# Tuning a nanobody against a helical patch on an integron cassette protein

The nanobody covers a compact, mostly helical patch on its target, a putative bacterial integron gene cassette protein. Lysine and arginine lie at one end, followed by an aspartate and a stretch where alanine, methionine and leucine sit beside a serine. All the structures here are computed models, and the binding outcomes are predictions drawn from them rather than measurements.

Target sequence: MQEVLRNFAVFLMGQNFLLEVDGHESLQGFFVTVRVEEADEGAAAIAAIKRVRSIDLIAMALSRTLDLQPTIEVRVVHELPESIKMKDTELSLFPMSECD

Starting nanobody: EVKLVESGGGLVQPGGSLRLSCAASGSISDLVLVGWYRQTPGKQRDLVADITSRGSTYYGDSVKGRFTISRDNTKNTVYLQMNSLKPEDTAVYYCYGRDFDNDDYWGQGTQVTVSS

The predicted pose of the binder on its target:
């Protein structure tokens, strides 16, 4: 069965990543939004997580933080009109000590 | 599924060079990151170097400036060029890969010995 691809913006939050900020490594979270084209919202969430894992900063941090149990969570999946070609956002970092 | 096979280890004198190869039996394009760890007896594996699918690299402080990691997607192979080798570089070197599903793959290891 062939699926028609749909256009999604997926908002994700990462937690417990050891990242360098201002010349010092510290435990950080991040927000990022990525655009994916998938058959449905479930597929979009999975593809978005894979996209975030392929971001160089995240990929290298995952190798260095194996014992910290870093997580990536999909927070929102929003379908976009077919014509919208938004770019992925930059990572927006926050220190884990400031987490709600 | 990806299988990783190391080659190029051996005995070398201090100051010498070796090039390690890590051949993937599946598609290396399924890996978001490939790299090298090393282990001496009684210690945990240490990250030596890695390279992402986009070409970004990381080197451990003890090898920076002496080792170079590179990736050849057409040959499904990652290389570690080791120059100016020291006795402290003696270890079993393991190829490591991580795919887009966050699964880890380890090679069997290749011995590098730096000794007179």
């Amino acid at each position: 069965m062939q699926e028609v691809l749909r256009n999604f913006a997926v908002f994700l939050m990462g937690q417990n990543f050891l990242l360098e900020v201002d010349g010092h490594e510290s435990l950080q979270g991040f927000f990022v939004t990525v655009r994916v084209e998938e058959a449905d919202e479930g597929a979009a969430a999975i593809a978005a997580i894979k996209r975030v894992r392929s971001i160089d900063l995240i990929a290298m941090a995952l190798s260095r933080t194996l014992d910290l149990q870093p997580t990536i969570e999909v927070r929102v999946v929003h379908e976009l009109p077919e014509s919208i070609k938004m770019k992925d956002t930059e990572l927006s970092l926050f220190p884990m000590s400031e987490c709600d | 599924e990806v299988k990783l096979v190391e080659s190029g280890g051996g005995l070398v004198q201090p100051g010498g060079s070796l090039r390690l190869s890590c051949a993937a039996s599946g598609s290396i394009s399924d890996l978001v990151l490939v790299g090298w760890y090393r282990q001496t007896p009684g210690k945990q594996r240490d990250l030596v170097a890695d390279i992402t699918s986009r070409g970004s690299t990381y080197y451990g402080d003890s090898v920076k400036g002496r080792f170079t990691i590179s990736r050849d997607n057409t040959k499904n192979t990652v290389y570690l060029q080791m120059n100016s080798l020291k006795p402290e570089d003696t270890a079993v070197y393991y190829c490591y890969g991580r795919d887009f599903d966050n699964d880890d793959y380890w090679g069997q290891g290749t011995q590098v010995t730096v000794s007179s």

At the start, the binder's CDR1 rests on target S54, A59 and M60, while CDR2 gathers around target D56. CDR3 reaches from target K50 and R53 across to L62 and S63. Mutations always refer to the binder, and each variant is compared with the reference, meaning the best design so far.

## 1. D50R

Binder D50, in CDR2, only grazes target M60 and S63. With arginine there, predicted affinity decreases sharply. No reliable binding pose emerges, so the cause is uncertain, but a long, positive side chain may fit poorly where a short acid sat.

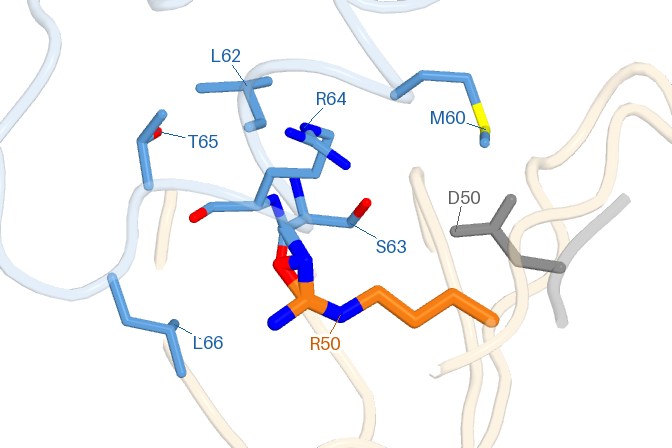
D50R beside target M60, S63 and R64, with the old side chain in gray, the new one in orange and target residues in blue. Each close-up shows one of several predicted models, with close polar atoms joined by dashes; the text counts only contacts that most of the models share.

## 2. L33K

Binder L33, in CDR1, lies against target A59 and M60. The lysine variant is predicted to bind far more weakly. It cannot be placed on the target with confidence, plausibly because pressing a charge against alanine and methionine sheds water without offering a partner.

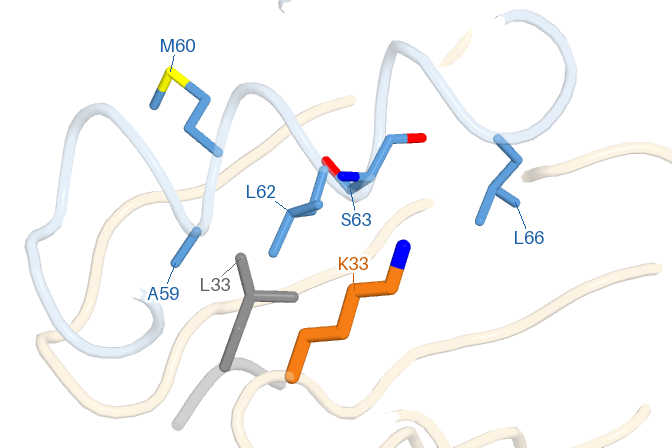
L33K with target A59, M60, L62 and S63.

## 3. L33I

The same leucine, on target A59 and M60, now becomes its beta-branched isomer. The modelled interaction gets stronger, and this variant becomes the reference.

Binder I33 contacts target M60 and S63. Elsewhere, binder D50 gains a salt bridge to target R64, binder R54 a hydrogen bond to target S54, and binder Y96 a contact with target S63, while binder S56 leaves target M60. The different hydrophobic shape seems to reseat the surrounding side chains.

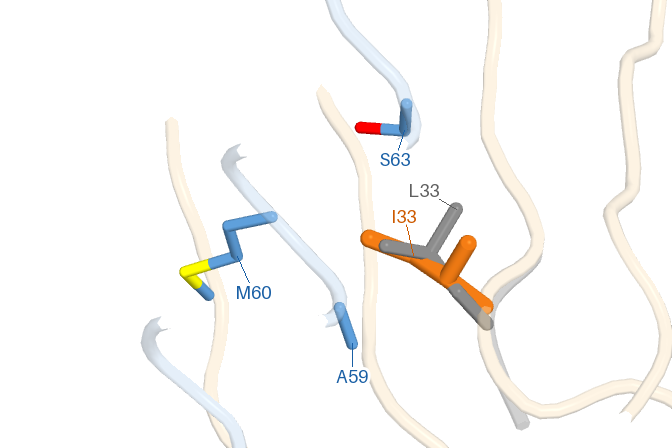
L33I with target A59, M60 and S63.

## 4. T52S + S56K

Both CDR2 residues touch and hydrogen-bond to target D56, and binder T52 also leans on target M60. The pair of mutations is computed to be strongly unfavorable. The model finds no convincing pose. Losing the threonine methyl, or disturbing both hydrogen-bond donors together, could be responsible, but the effects cannot be separated.

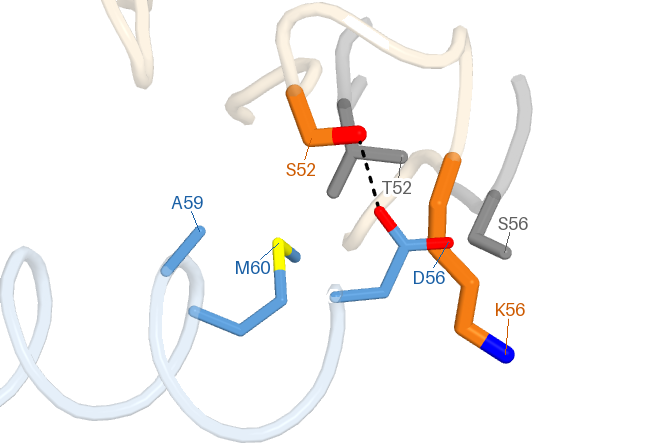
T52S + S56K with target D56, A59 and M60.

## 5. V32E + Y96T

Binder V32, in CDR1, sits against target S54, and binder Y96, in CDR3, against target S63. The modelled interaction gets much weaker. There is no dependable pose to inspect. Putting a charge at a packing position may be costly, as may removing the aromatic ring.

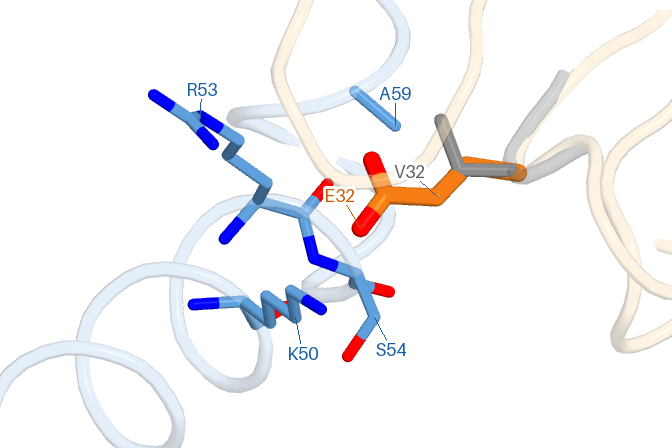
V32E laid onto the earlier design's pose, near target K50, R53, S54 and A59.

## 6. Y58F + N102V

Binder Y58, in CDR2, brushes target M60 and R64, while binder N102, in CDR3, rests on target R53. Predicted affinity decreases.

The nanobody adopts a different pose, with its F58 on target M13 and Q15 and its V102 on target V32 and T89. Both mutations remove polar groups, which may make the original orientation less distinctly preferred.

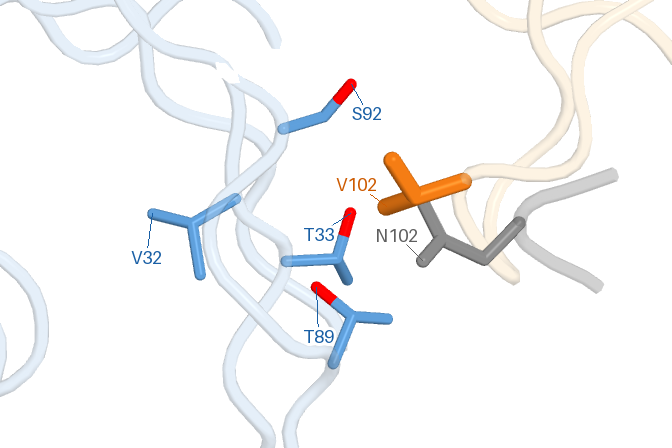
N102V near target V32, T33, T89 and S92, with the old binder laid onto the new pose.

## 7. Y96R

Binder Y96 lies against target S63. Swapping it for arginine is computed to be favorable, so Y96R joins L33I in the reference.

Binder R96 hydrogen-bonds to target S63, suggesting that a flexible donor suits this serine better than a ring. Binder I33 picks up target A59, and binder S56 returns to target M60. In exchange, binder D50 loses its salt bridge, and binder R54 and F100 lose hydrogen bonds to target S54 and R53, respectively.

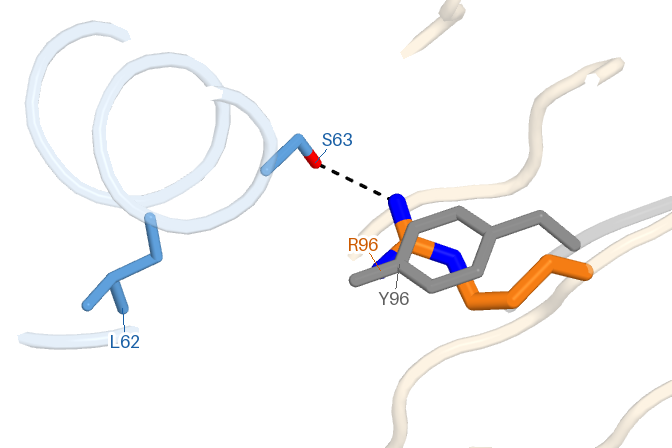
Y96R with target L62 and S63.

## 8. I33Q

Binder I33 currently covers target A59 and M60. With glutamine, predicted affinity decreases steeply.

Binder Q33 touches target A59 and hydrogen-bonds to its backbone and to target S63, but gives up target M60. Binder T52, S56 and F100 also lose packing. The new hydrogen bonds apparently cannot make up for hydrophobic cover on the methionine.

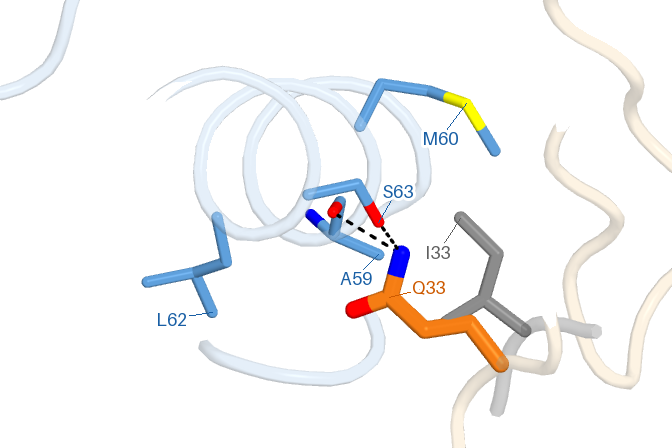
I33Q with target A59, M60, L62 and S63.

## 9. V32I

Binder V32, which touches target S54, grows by one carbon. Predicted affinity is essentially unchanged, and the reference keeps valine. Binder I32 contacts target R53 instead, and the backbone of binder F100 gains a hydrogen bond to that arginine. This looks like an even trade.

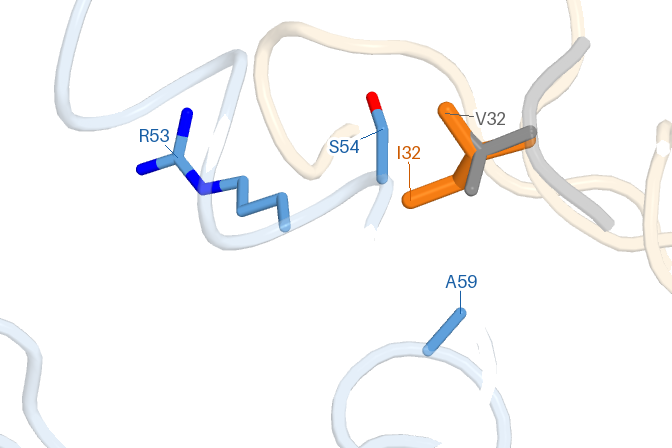
V32I with target R53, S54 and A59.

## 10. S56E + F100V + N102W

Binder S56 hydrogen-bonds to target D56 and lies against it and target M60. In CDR3, F100 touches target S54 and N102 touches target R53. This variant is predicted to bind more weakly.

Binder W102 spreads over target F17, R53, L62, P70 and I72, while binder V100 meets target K50 and bonds through its backbone to target R53. Binder E56 keeps its packing but brings a negative charge close to target D56. That repulsion may outweigh the added surface, although no mutation is isolated here.

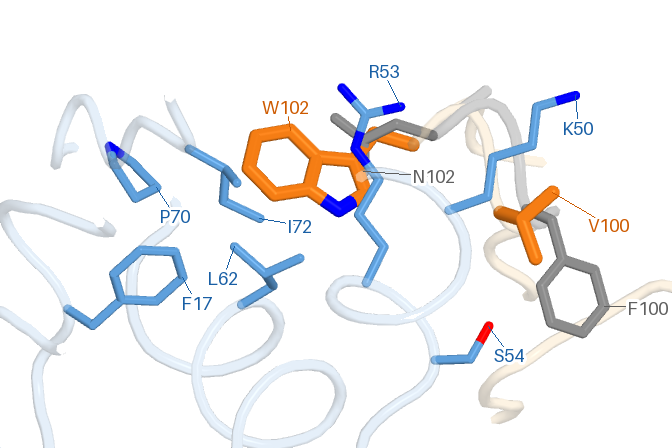
F100V + N102W with target F17, K50, R53, L62, P70 and I72.

## 11. R98S

Binder R98, in CDR3, lies along target L62. Shortening it to serine is computed to be unfavorable. Binder S98 makes no lasting contact with the target, so this position probably needs a long side chain to reach the leucine.

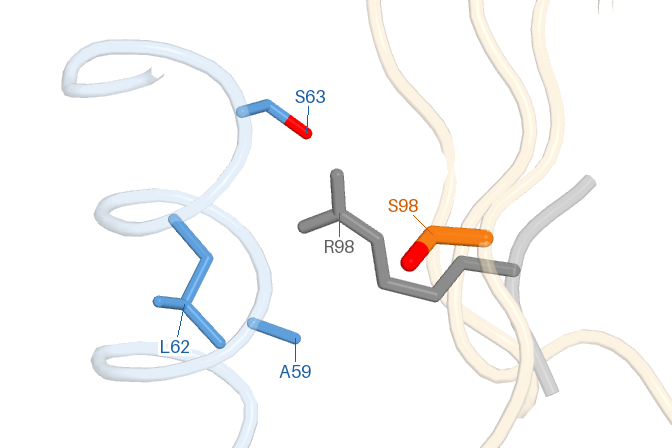
R98S with target A59, L62 and S63.

## 12. S56K + R98K

Binder S56 contacts target D56 and M60, hydrogen-bonding to the former, and binder R98 contacts target L62. Predicted affinity increases, and both lysines enter the reference.

Each keeps its predecessor's packing, though the serine's hydrogen bond disappears. Binder R96 engages target S63 more fully, binder I33 shifts from target A59 to S63, and binder Y58 leaves target R64. Positive charge near target D56 may help, but no salt bridge appears and neither mutation can take sole credit. The tolerance of K56 does cast suspicion on T52S in variant 4.

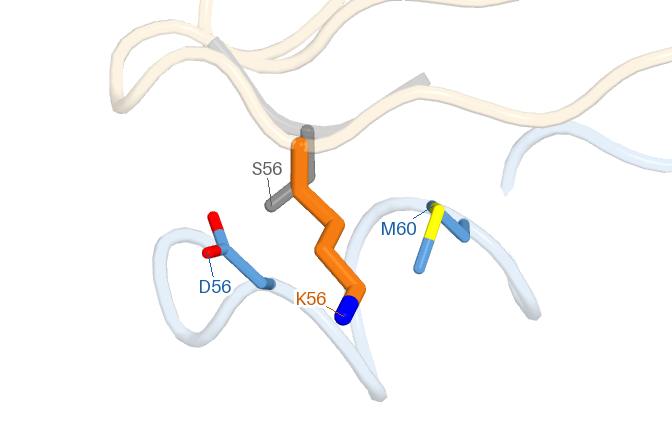
S56K with target D56 and M60.

## 13. R54S

Binder R54, in CDR2, rests against target D56. With serine, the modelled interaction stays about as strong, and the reference is unchanged. The new serine hydrogen-bonds to target D56, which may compensate for the lost arginine contact.

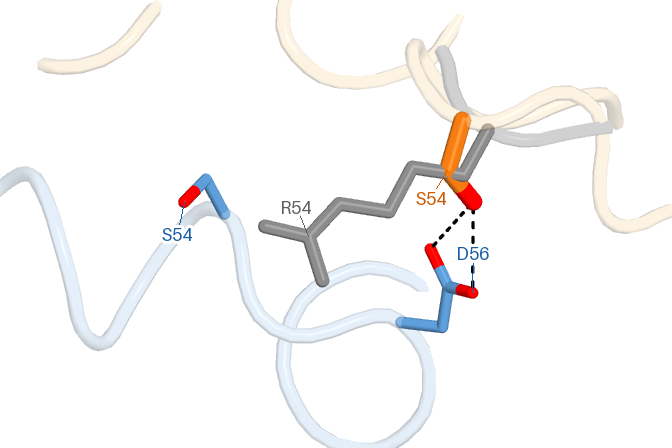
Binder mutation R54S with target S54 and D56.

## 14. D50G

In the present reference, binder D50 hydrogen-bonds to target S63. The glycine variant is predicted to bind much more weakly.

Binder G50 has no stable target contact, and binder R96 loses packing and a hydrogen bond at target S63. New contacts from binder I33, Y37 and Y58 to target A59, L66 and R64, respectively, do not compensate. Together with D50R, this suggests that the aspartate organizes the polar groups around target S63.

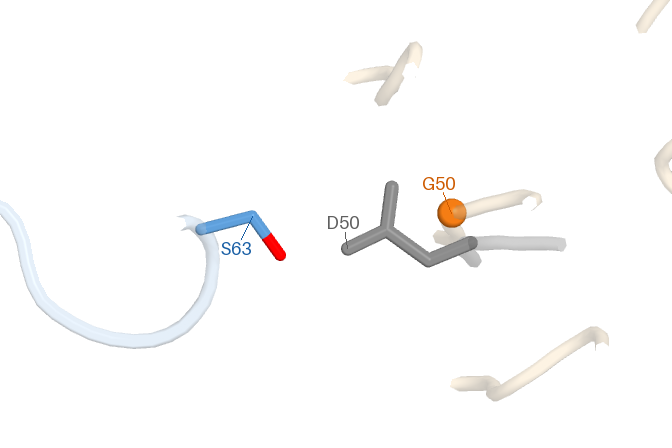
D50G with target S63.

## 15. T52I

Binder T52 hydrogen-bonds to target D56 and fits against both it and target M60. Isoleucine is computed to be highly unfavorable. No trustworthy pose results. Isoleucine keeps the branching but lacks the hydroxyl, whereas serine in variant 4 does the reverse, so the site may need both features of threonine.

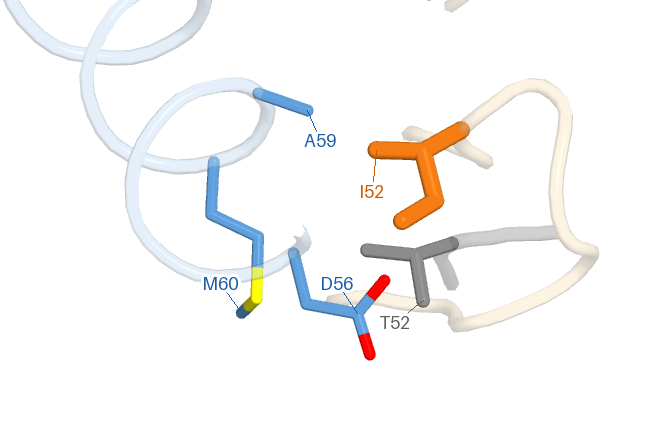
T52I with target D56, A59 and M60.

## 16. R96D

Binder R96 presses against target S63 and hydrogen-bonds to its side chain and backbone. On reversing the charge, the modelled interaction gets far weaker. Binder D96 holds no steady contact, though binder Y58 regains target R64. Aspartate is probably too short to reach the serine, and it may also repel binder D50.

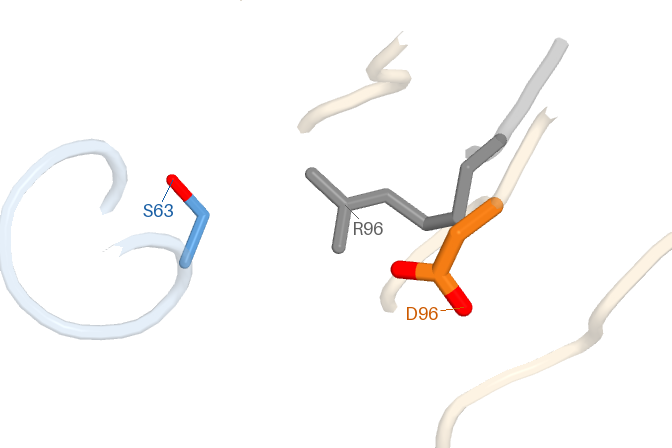
R96D with target S63.

## 17. V32I + S53L + Y58V

Binder V32 touches target S54. In CDR2, S53 has no persistent target contact and Y58 only skims target M60. The variant is predicted to bind more tightly and becomes the reference.

Binder I32 spans target R53, S54 and A59, binder V58 settles on target M60, and binder I33 recovers target A59. Binder L53 still makes no steady contact. Better hydrophobic packing is a plausible explanation, but V32I alone was neutral in an earlier reference, so the gain belongs to the combination.

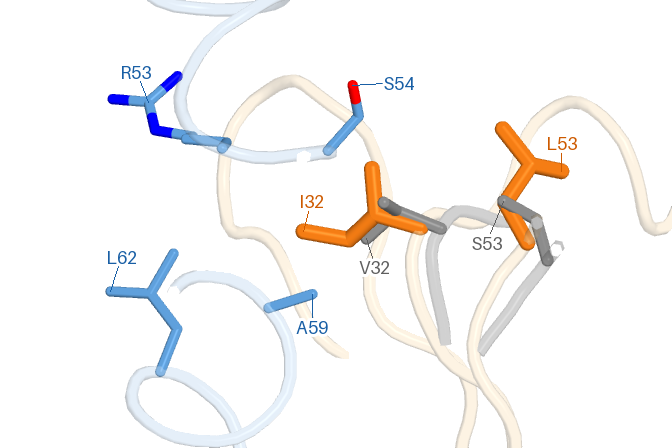
V32I + S53L with target R53, S54, A59 and L62.

## 18. K56R + V58L

Binder K56 lies on target D56 and M60, and binder V58 on target M60. Predicted affinity holds about level, so the reference stays. Both replacements keep the same contacts, which suggests some freedom in size when charge and hydrophobic character are preserved.

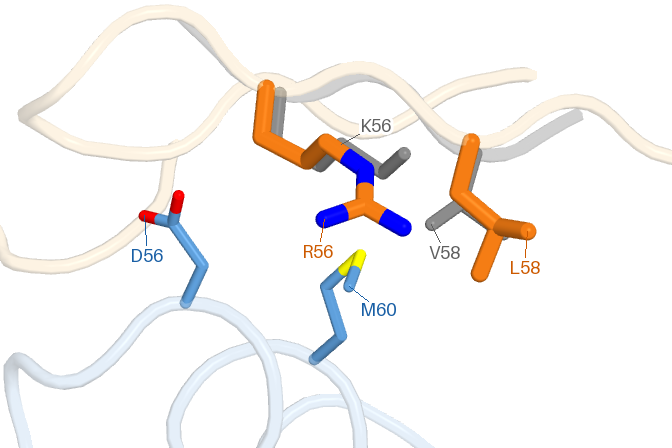
K56R + V58L with target D56 and M60.

## The final design and what the target wants

The best design is variant 17, which carries V32I + L33I + S53L + S56K + Y58V + Y96R + R98K. It is predicted to bind far more tightly than the starting nanobody, and its interface is modelled with confidence.

Final nanobody: EVKLVESGGGLVQPGGSLRLSCAASGSISDLIIVGWYRQTPGKQRDLVADITLRGKTVYGDSVKGRFTISRDNTKNTVYLQMNSLKPEDTAVYYCRGKDFDNDDYWGQGTQVTVSS

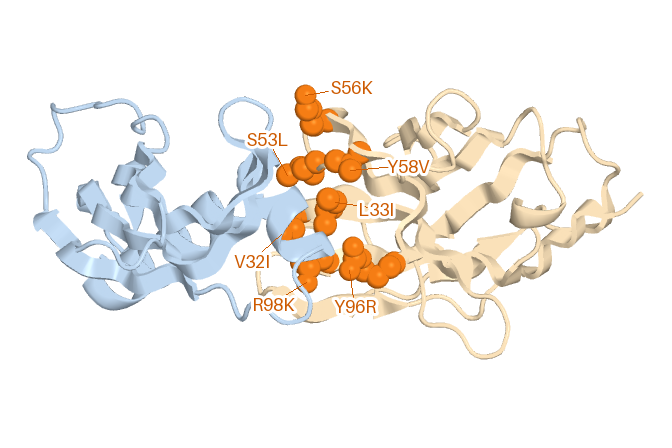
The whole final complex, with the target in pale blue, the binder in pale orange and side chains that differ from the start as orange spheres.

The predictions favor hydrophobic cover over target A59 and M60. Isoleucine is the best residue tried at binder position 33, with aliphatic side chains at 32 and 58 fitting alongside it.

Polar anchors flank that cover. Target S63 is best served by binder D50 and R96, with framework Y37 also hydrogen-bonding to it. Target D56 favors threonine at binder position 52, and accepts lysine or arginine at 56 and arginine or serine at 54. Binder position 98 appears to need a long side chain to reach target L62. At the other end, binder F100, D101 and N102 cover target K50, R53 and S54, including a salt bridge from binder D101 to target K50.

The predictions argue against lysine or glutamine at binder position 33, replacing D50 or T52, and short side chains at 96 or 98. Acids at binder positions 32 and 56 are also suspect, though they appear only alongside other mutations. Extra hydrogen bonds or a larger contact surface are not expected to help if they compromise the packing on target M60 or the chemistry around target D56 and S63.